A binder for ribosomal RNA large subunit methyltransferase H from Eubacteriales faces a surface where aromatic and aliphatic side chains lie among both acidic and basic ones. It must cover the greasy parts without stranding a charge away from water. The structures and binding effects described here are computed predictions, and none has been measured.

Target sequence: MAVTLICVGKLKERFFTDAADEYLKRLRRLMPVTVIELPDEREPAAPSDALNDAVMRREGEKILQRIGAQDHVIAMCIDGKQVTSEGLAKKISSLFTEGKSNLTFIIGGSLGLHNSVIQRANERMSMSEMTFPHQLARVMLLEQLFRAAKINAGERYHK

Starting binder: SKNGKDLAGYPKDEIREFIPIIRAKIAVDEEEVRIGGDAADDNRVFVVALKKLLARLEELLAR

Computed backbone of the complex, before any changes:
Amino acid sequence: MAVTLICVGKLKERFFTDAADEYLKRLRRLMPVTVIELPDEREPAAPSDALNDAVMRREGEKILQRIGAQDHVIAMCIDGKQVTSEGLAKKISSLFTEGKSNLTFIIGGSLGLHNSVIQRANERMSMSEMTFPHQLARVMLLEQLFRAAKINAGERYHK
Amino acid sequence: SKNGKDLAGYPKDEIREFIPIIRAKIAVDEEEVRIGGDAADDNRVFVVALKKLLARLEELLAR
Repeated sequence: MAVTLICVGKLKERFFTDAADEYLKRLRRLMPVTVIELPDEREPAAPSDALNDAVMRREGEKILQRIGAQDHVIAMCIDGKQVTSEGLAKKISSLFTEGKSNLTFIIGGSLGLHNSVIQRANERMSMSEMTFPHQLARVMLLEQLFRAAKINAGERYHK
Repeated sequence: SKNGKDLAGYPKDEIREFIPIIRAKIAVDEEEVRIGGDAADDNRVFVVALKKLLARLEELLAR
């Protein structure tokens, strides 16, 4: 099963880039993750619900173009189901056993994910009830994926 | 707000809300490093990033 992370926007701090790159390096021998980084849309100078929705919709269109019809899609959003590292490891293992070819995680831009992406997603997942800067969310997810991959690999070892 | 994709683009009120959250996460993850045996080195990667994030957030508030 291929694992992909679709992200909107760039990491704009060296410490985010350094951490993300290190986890991707460590994941390579356990569970390789492909990162697709999409350009973000410029946020409106005078925000409104309608203008914010238009930004999110354009970002969502780009996201949807990268998802195959058979992909199992997990949208990362604050109102998603919270999971532990053990729960995520079990989810990944179950999808492999079910014969899913592609697992795709999605992190939206700073305004969040458009409803079109949420409706495509097979499930919604949360790492925290708290709102973080969206660039931190990528590092957090990579750390959680690494923990999950270690758990699945470590099941061949004793505690 | 125009720069909400950047840390510097967040309003100072939101940065003030992030700081205690990041401090709490650092405290939890440092405890896992202290306990964690073989995982300790792997957990340090995230702790280092969080500490640098915290320092950056404090710098932004001071402006």

Each variant is compared with its parent, the best design so far, and its substitutions are kept only where stated. Residues belong to the binder unless marked as the target's.

## Asp29 and Leu50

What happens with D29A and L50E together? The variant underperforms badly in silico, and no reliable pose emerges. In the parent, Leu50 rests on target Leu136, while Asp29 has no stable partner. A charge on that nonpolar patch is the likelier culprit, though neither substitution is tested alone.

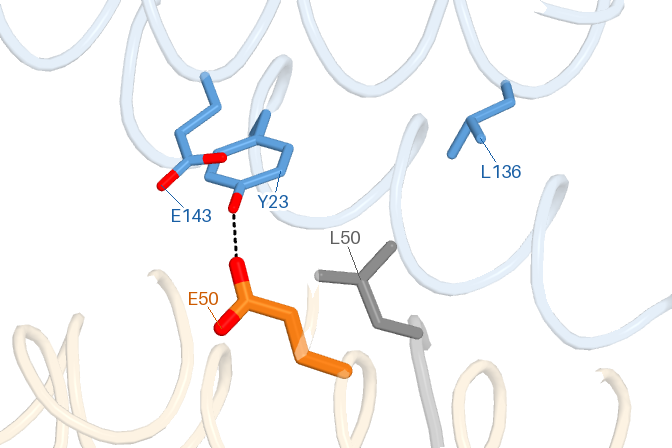
L50E near target Tyr23, Leu136 and Glu143, with the old side chain gray, the new one orange and target residues blue. Here and below, any dashes link polar atoms that lie close in one sampled model; the text goes by what most predictions agree on, which may be fewer bonds.

## Leu7 and Phe18

How do L7F and F18M fare? The pair underperforms in silico. Position 7 keeps target Pro133 and trades target Glu13 for Phe16. Met18 loses Phe18's hold on target Thr131, Phe132 and Pro133, suggesting that this loop favors the ring.

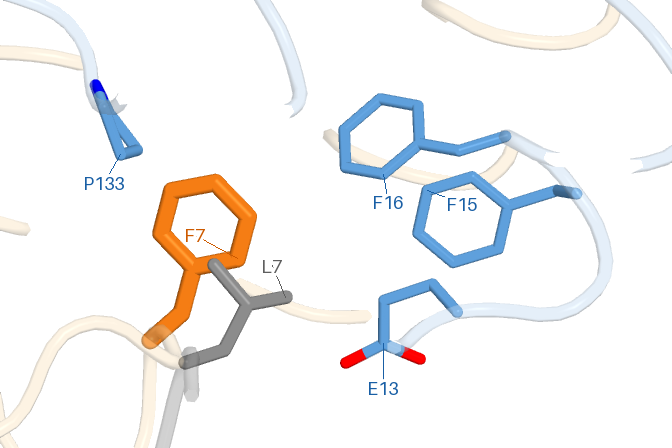
L7F beside target Glu13, Phe16 and Pro133.

## Gly4 and Phe46

What follows from G4N with F46N? In silico, the variant underperforms severely and cannot be placed with confidence. The parent's Gly4 only grazes the target, but Phe46 nestles among target Tyr23, Leu136, Val139, Met140 and Glu143. A short polar amide probably suits this largely hydrophobic site poorly.

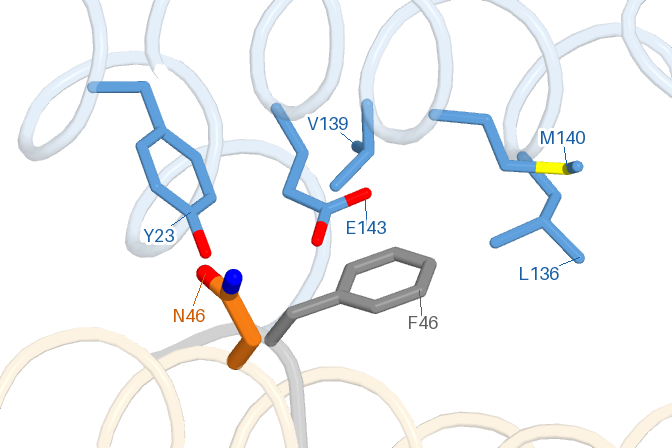
F46N laid onto the parent's pose, among target Tyr23, Val139 and Met140.

## Leu7 and Asn43

Where do L7V and N43Y leave the design? It underperforms by a wide margin in silico. Tyr43 reaches target Phe146 and Arg147, where Asn43 made little contact, but Val7 lets go of target Glu13 and Pro133. The pose shifts and Phe18 leaves target Phe132, so the new packing may come at the expense of the old.

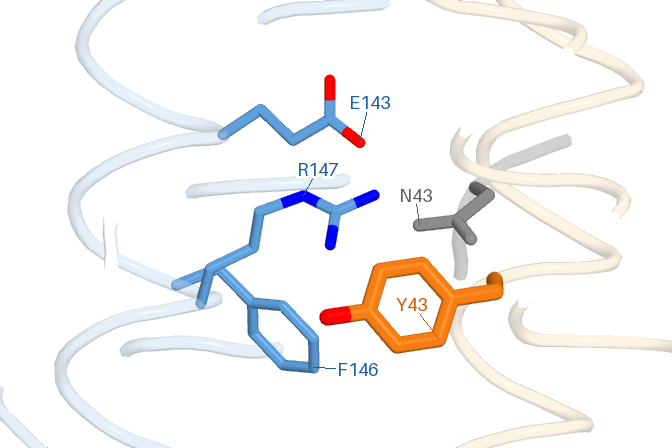
N43Y with target Glu143, Phe146 and Arg147.

## Lys5 and Val45

Do K5S and V45L help or hurt? Together they underperform in silico. Ser5 retains the backbone hydrogen bond to target Gln135 but loses target Glu43. Leu45 keeps target Glu22 and Tyr23 but loses Ala19. Either loss could contribute.

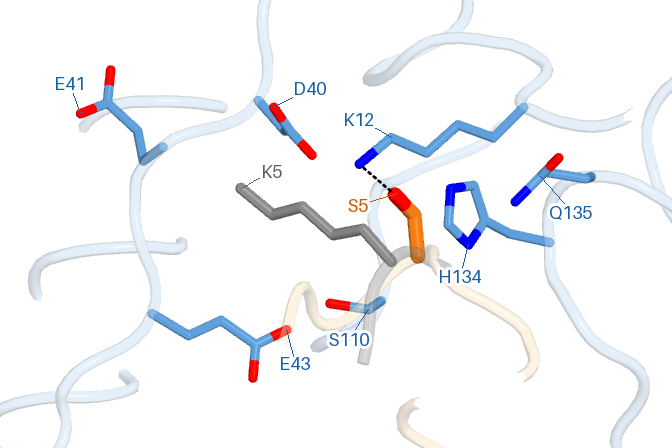
K5S near target Glu43 and Gln135.

## Asp42

What does D42S do alone? It outperforms the parent in silico and is carried forward. Serine gives up aspartate's salt bridges to target Arg26 and Lys150, keeps its contacts with target Tyr23 and Phe146, and hydrogen-bonds to target Glu143. A small neutral hydroxyl seems to fit these mixed charges better than a carboxylate.

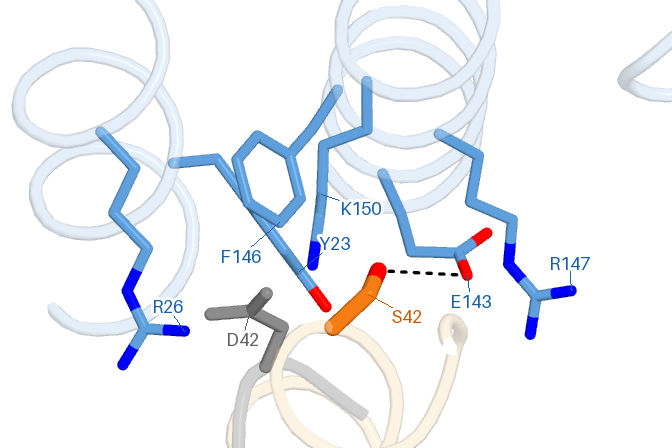
D42S amid target Arg26, Glu143 and Lys150.

## Lys5 and Ala49

How does K5H combine with A49E? The result underperforms heavily in silico, with no dependable pose. The parent's Ala49 lightly touches target Phe15 and Ala19, so glutamate may crowd a nonpolar spot, although His5 could share the blame.

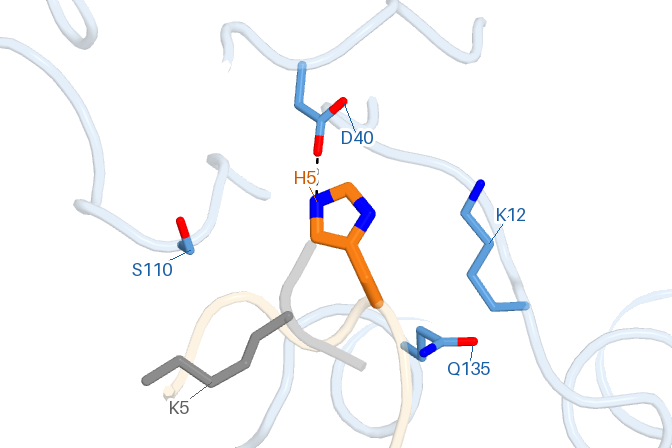
K5H near target Lys12, Asp40 and Gln135.

## Lys5

And K5Y by itself? This variant underperforms in silico. Tyr5 preserves the backbone bond to target Gln135, adds a hydrogen bond to the backbone of target Val8, and lies against target residues including Lys12, Asp40 and His134. Elsewhere, Leu53 loses target Pro133. The richer contacts do not explain the decline.

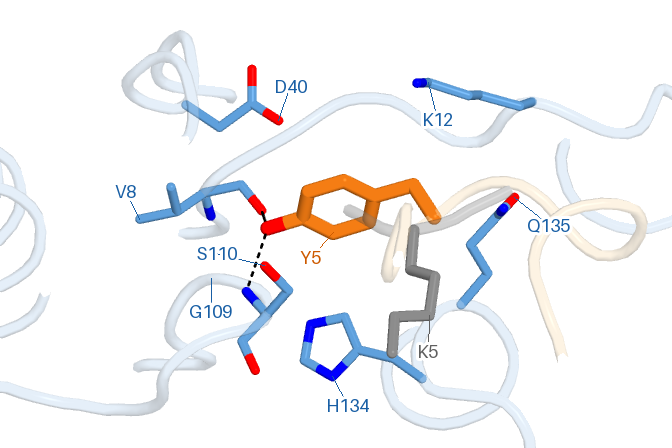
K5Y among target Val8, Lys12, His134 and Gln135.

## Ile21 and Ala39

What comes of I21N with A39W? The pair outperforms in silico, and both substitutions join the parent. Asn21 stays against target Met130, picks up Phe132 and hydrogen-bonds to the backbone of target Thr131. Where Ala39 hardly reached the target, Trp39 covers target Arg147, Lys150 and Ile151, plausibly using their aliphatic portions. The credit cannot be divided.

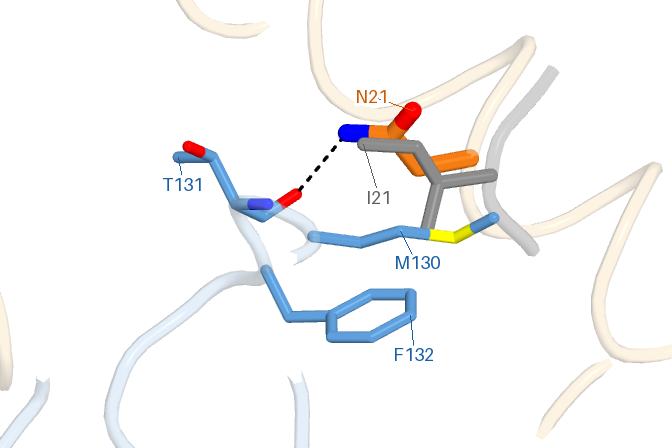
I21N beside target Met130, Thr131 and Phe132.

## Ser42 and Leu53

How does a variant with S42R and L53F compare? It underperforms sharply in silico. Phe53 touches the same residues as leucine did. Arg42 forfeits the hydrogen bond to target Glu143 and brings positive charge near target Lys150, making repulsion a reasonable suspect.

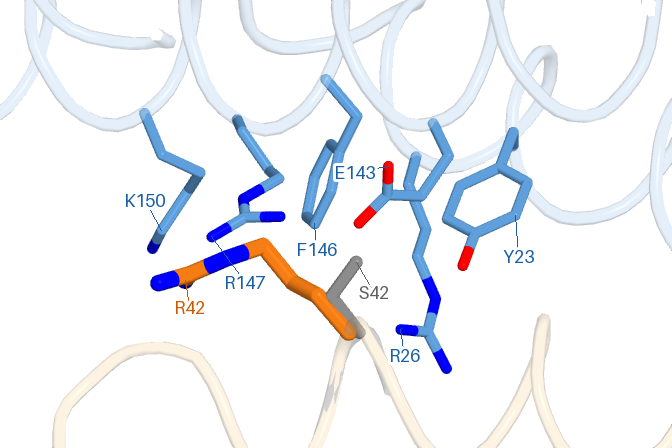
S42R with target Glu143, Phe146 and Lys150.

## Leu7 and Asp41

What is the effect of L7M plus D41L? In silico, the combination underperforms. Met7 keeps target Glu13 and Pro133, and Leu41 engages target Arg26 more closely than aspartate did. The cost may lie elsewhere: Phe46 loses its backbone bond to target Tyr23.

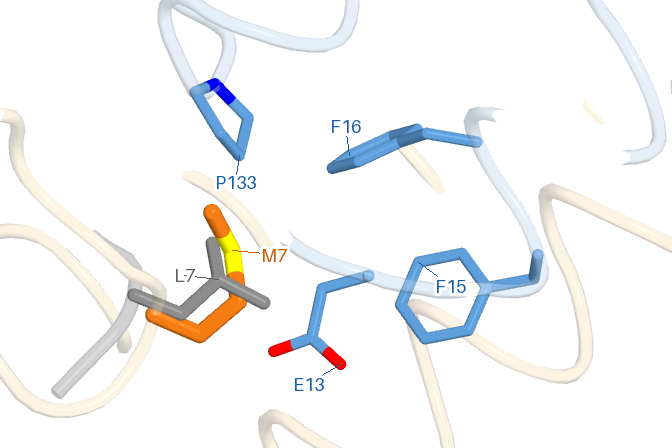
L7M next to target Glu13 and Pro133.

## Lys25 and Asp41

Which way do K25M and D41E move the design? It stays about level in silico. Both positions previously had only glancing contact. Now Met25 meets target Met130, Phe132 and Leu136, and Glu41 forms a salt bridge with target Arg26. Asn21 and Ile22 lose target Phe132, however, perhaps cancelling the gains.

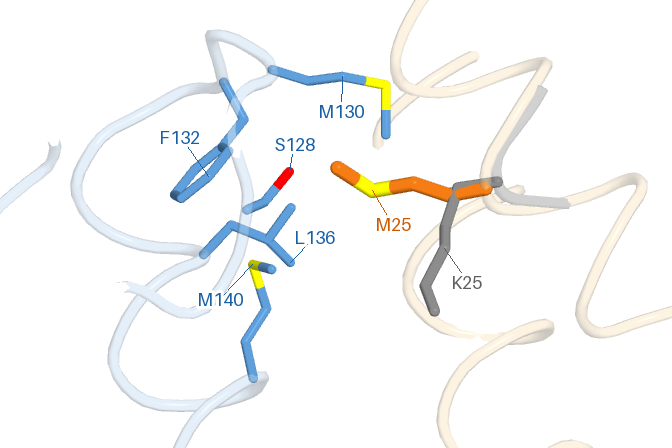
K25M among target Met130, Phe132 and Leu136.

## Asn3

What does N3Y bring? The variant roughly matches its parent in silico. Asn3 has no lasting target contact and Tyr3 merely brushes target Glu43, so the ring probably buries little surface.

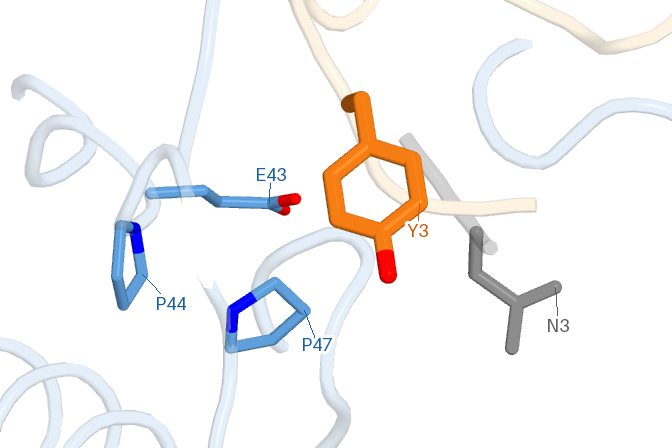
N3Y near target Glu43, with the old binder laid onto the new pose.

## Gly4

How about G4Q? Performance in silico is essentially unchanged. Glycine skims target Gln135, and glutamine extends toward target Lys12, Asp40 and Ser110 as well, apparently too loosely to matter.

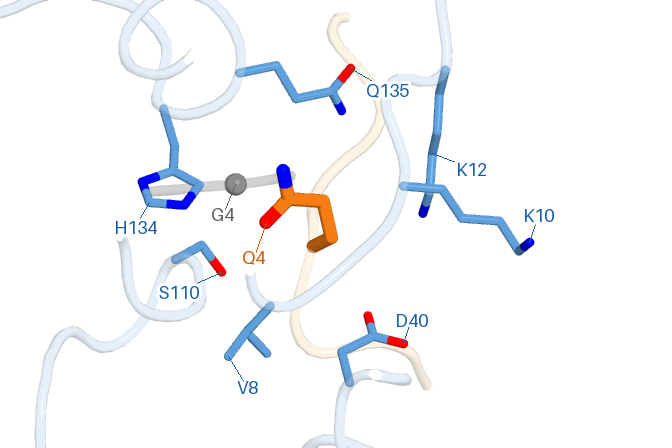
G4Q near target Lys12, Ser110 and Gln135, with the old binder laid onto the new pose.

## Asn43 and Phe46

What results from N43A with F46M? This variant outperforms in silico and becomes the parent. Position 43 remains marginal. Met46 keeps target Tyr23, Val139 and Met140 while exchanging Leu136 for Glu143, and Lys25 settles against target Phe132 and Met140. Flexible methionine may fit the hydrophobic site better, and alanine may steady the helix, but neither effect is isolated.

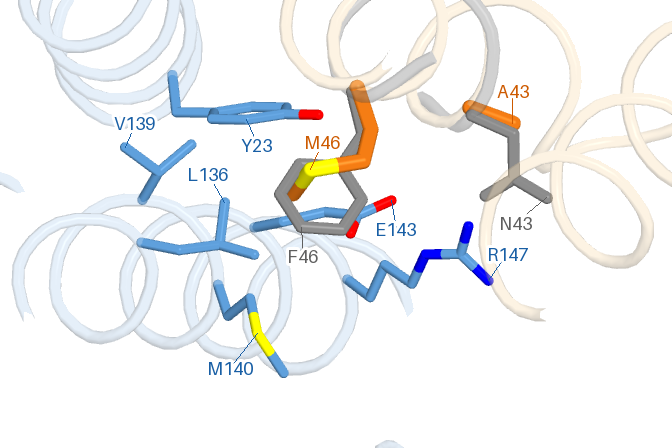
F46M and N43A with target Tyr23, Met140, Glu143 and Arg147.

## Ala43 and Arg56

How do A43H and R56I perform? They underperform in silico. His43 gains a hydrogen bond to target Arg147, but Ser42 loses its own to target Glu143. Ile56 keeps target Phe15 but lacks arginine's salt bridge to target Glu13. These losses seem to outweigh the gains.

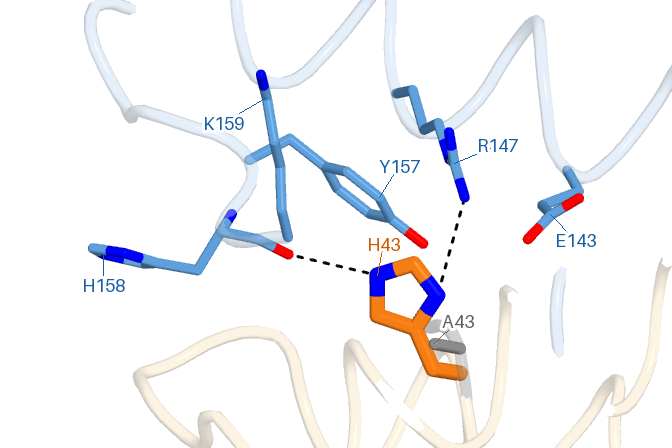
A43H beside target Glu143 and Arg147.

## Asn21 and Ser42

What happens when N21F accompanies S42K? The variant underperforms greatly in silico. Phe21 spreads onto target Ser128 and Met140 but drops the bond to target Thr131. Lys42 loses target Glu143 and sits near target Lys150, as Arg42 did, again suggesting repulsion.

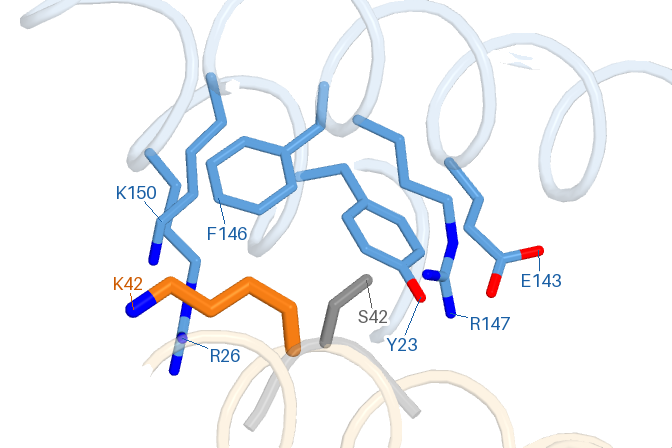
S42K with target Glu143, Phe146 and Lys150.

## What the target favors

The best design carries I21N, A39W, D42S, N43A and F46M. It far outperforms the start in silico, with a confidently predicted interface.

Final binder: SKNGKDLAGYPKDEIREFIPNIRAKIAVDEEEVRIGGDWADSARVMVVALKKLLARLEELLAR

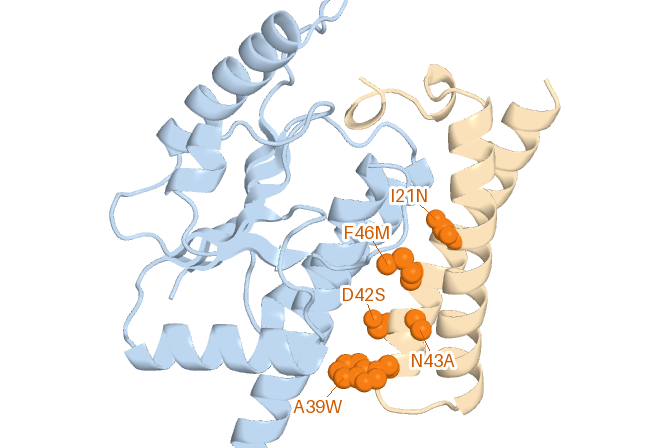
The final complex, with the target pale blue, the binder pale orange and side chains that differ from the start as orange spheres.

The predictions favor a nonpolar center: Met46 against target Tyr23, Val139 and Met140, flanked by Val45, Leu50 and Leu53. Leu7 and aromatic Phe18 cover the target loop around Pro133, and Asn21 bonds to that loop's backbone. At the edges, the favored design lays Trp39 across target Arg147, Lys150 and Ile151 and pairs Arg56 with target Glu13. The clearest single preference is for small, neutral serine at position 42.

Mostly on the evidence of paired substitutions, the predictions disfavor positive charge at 42, a short polar side chain at 46, and glutamate at 49 or 50. Larger side chains at positions 3 to 5 bring no predicted benefit, even when they add contacts.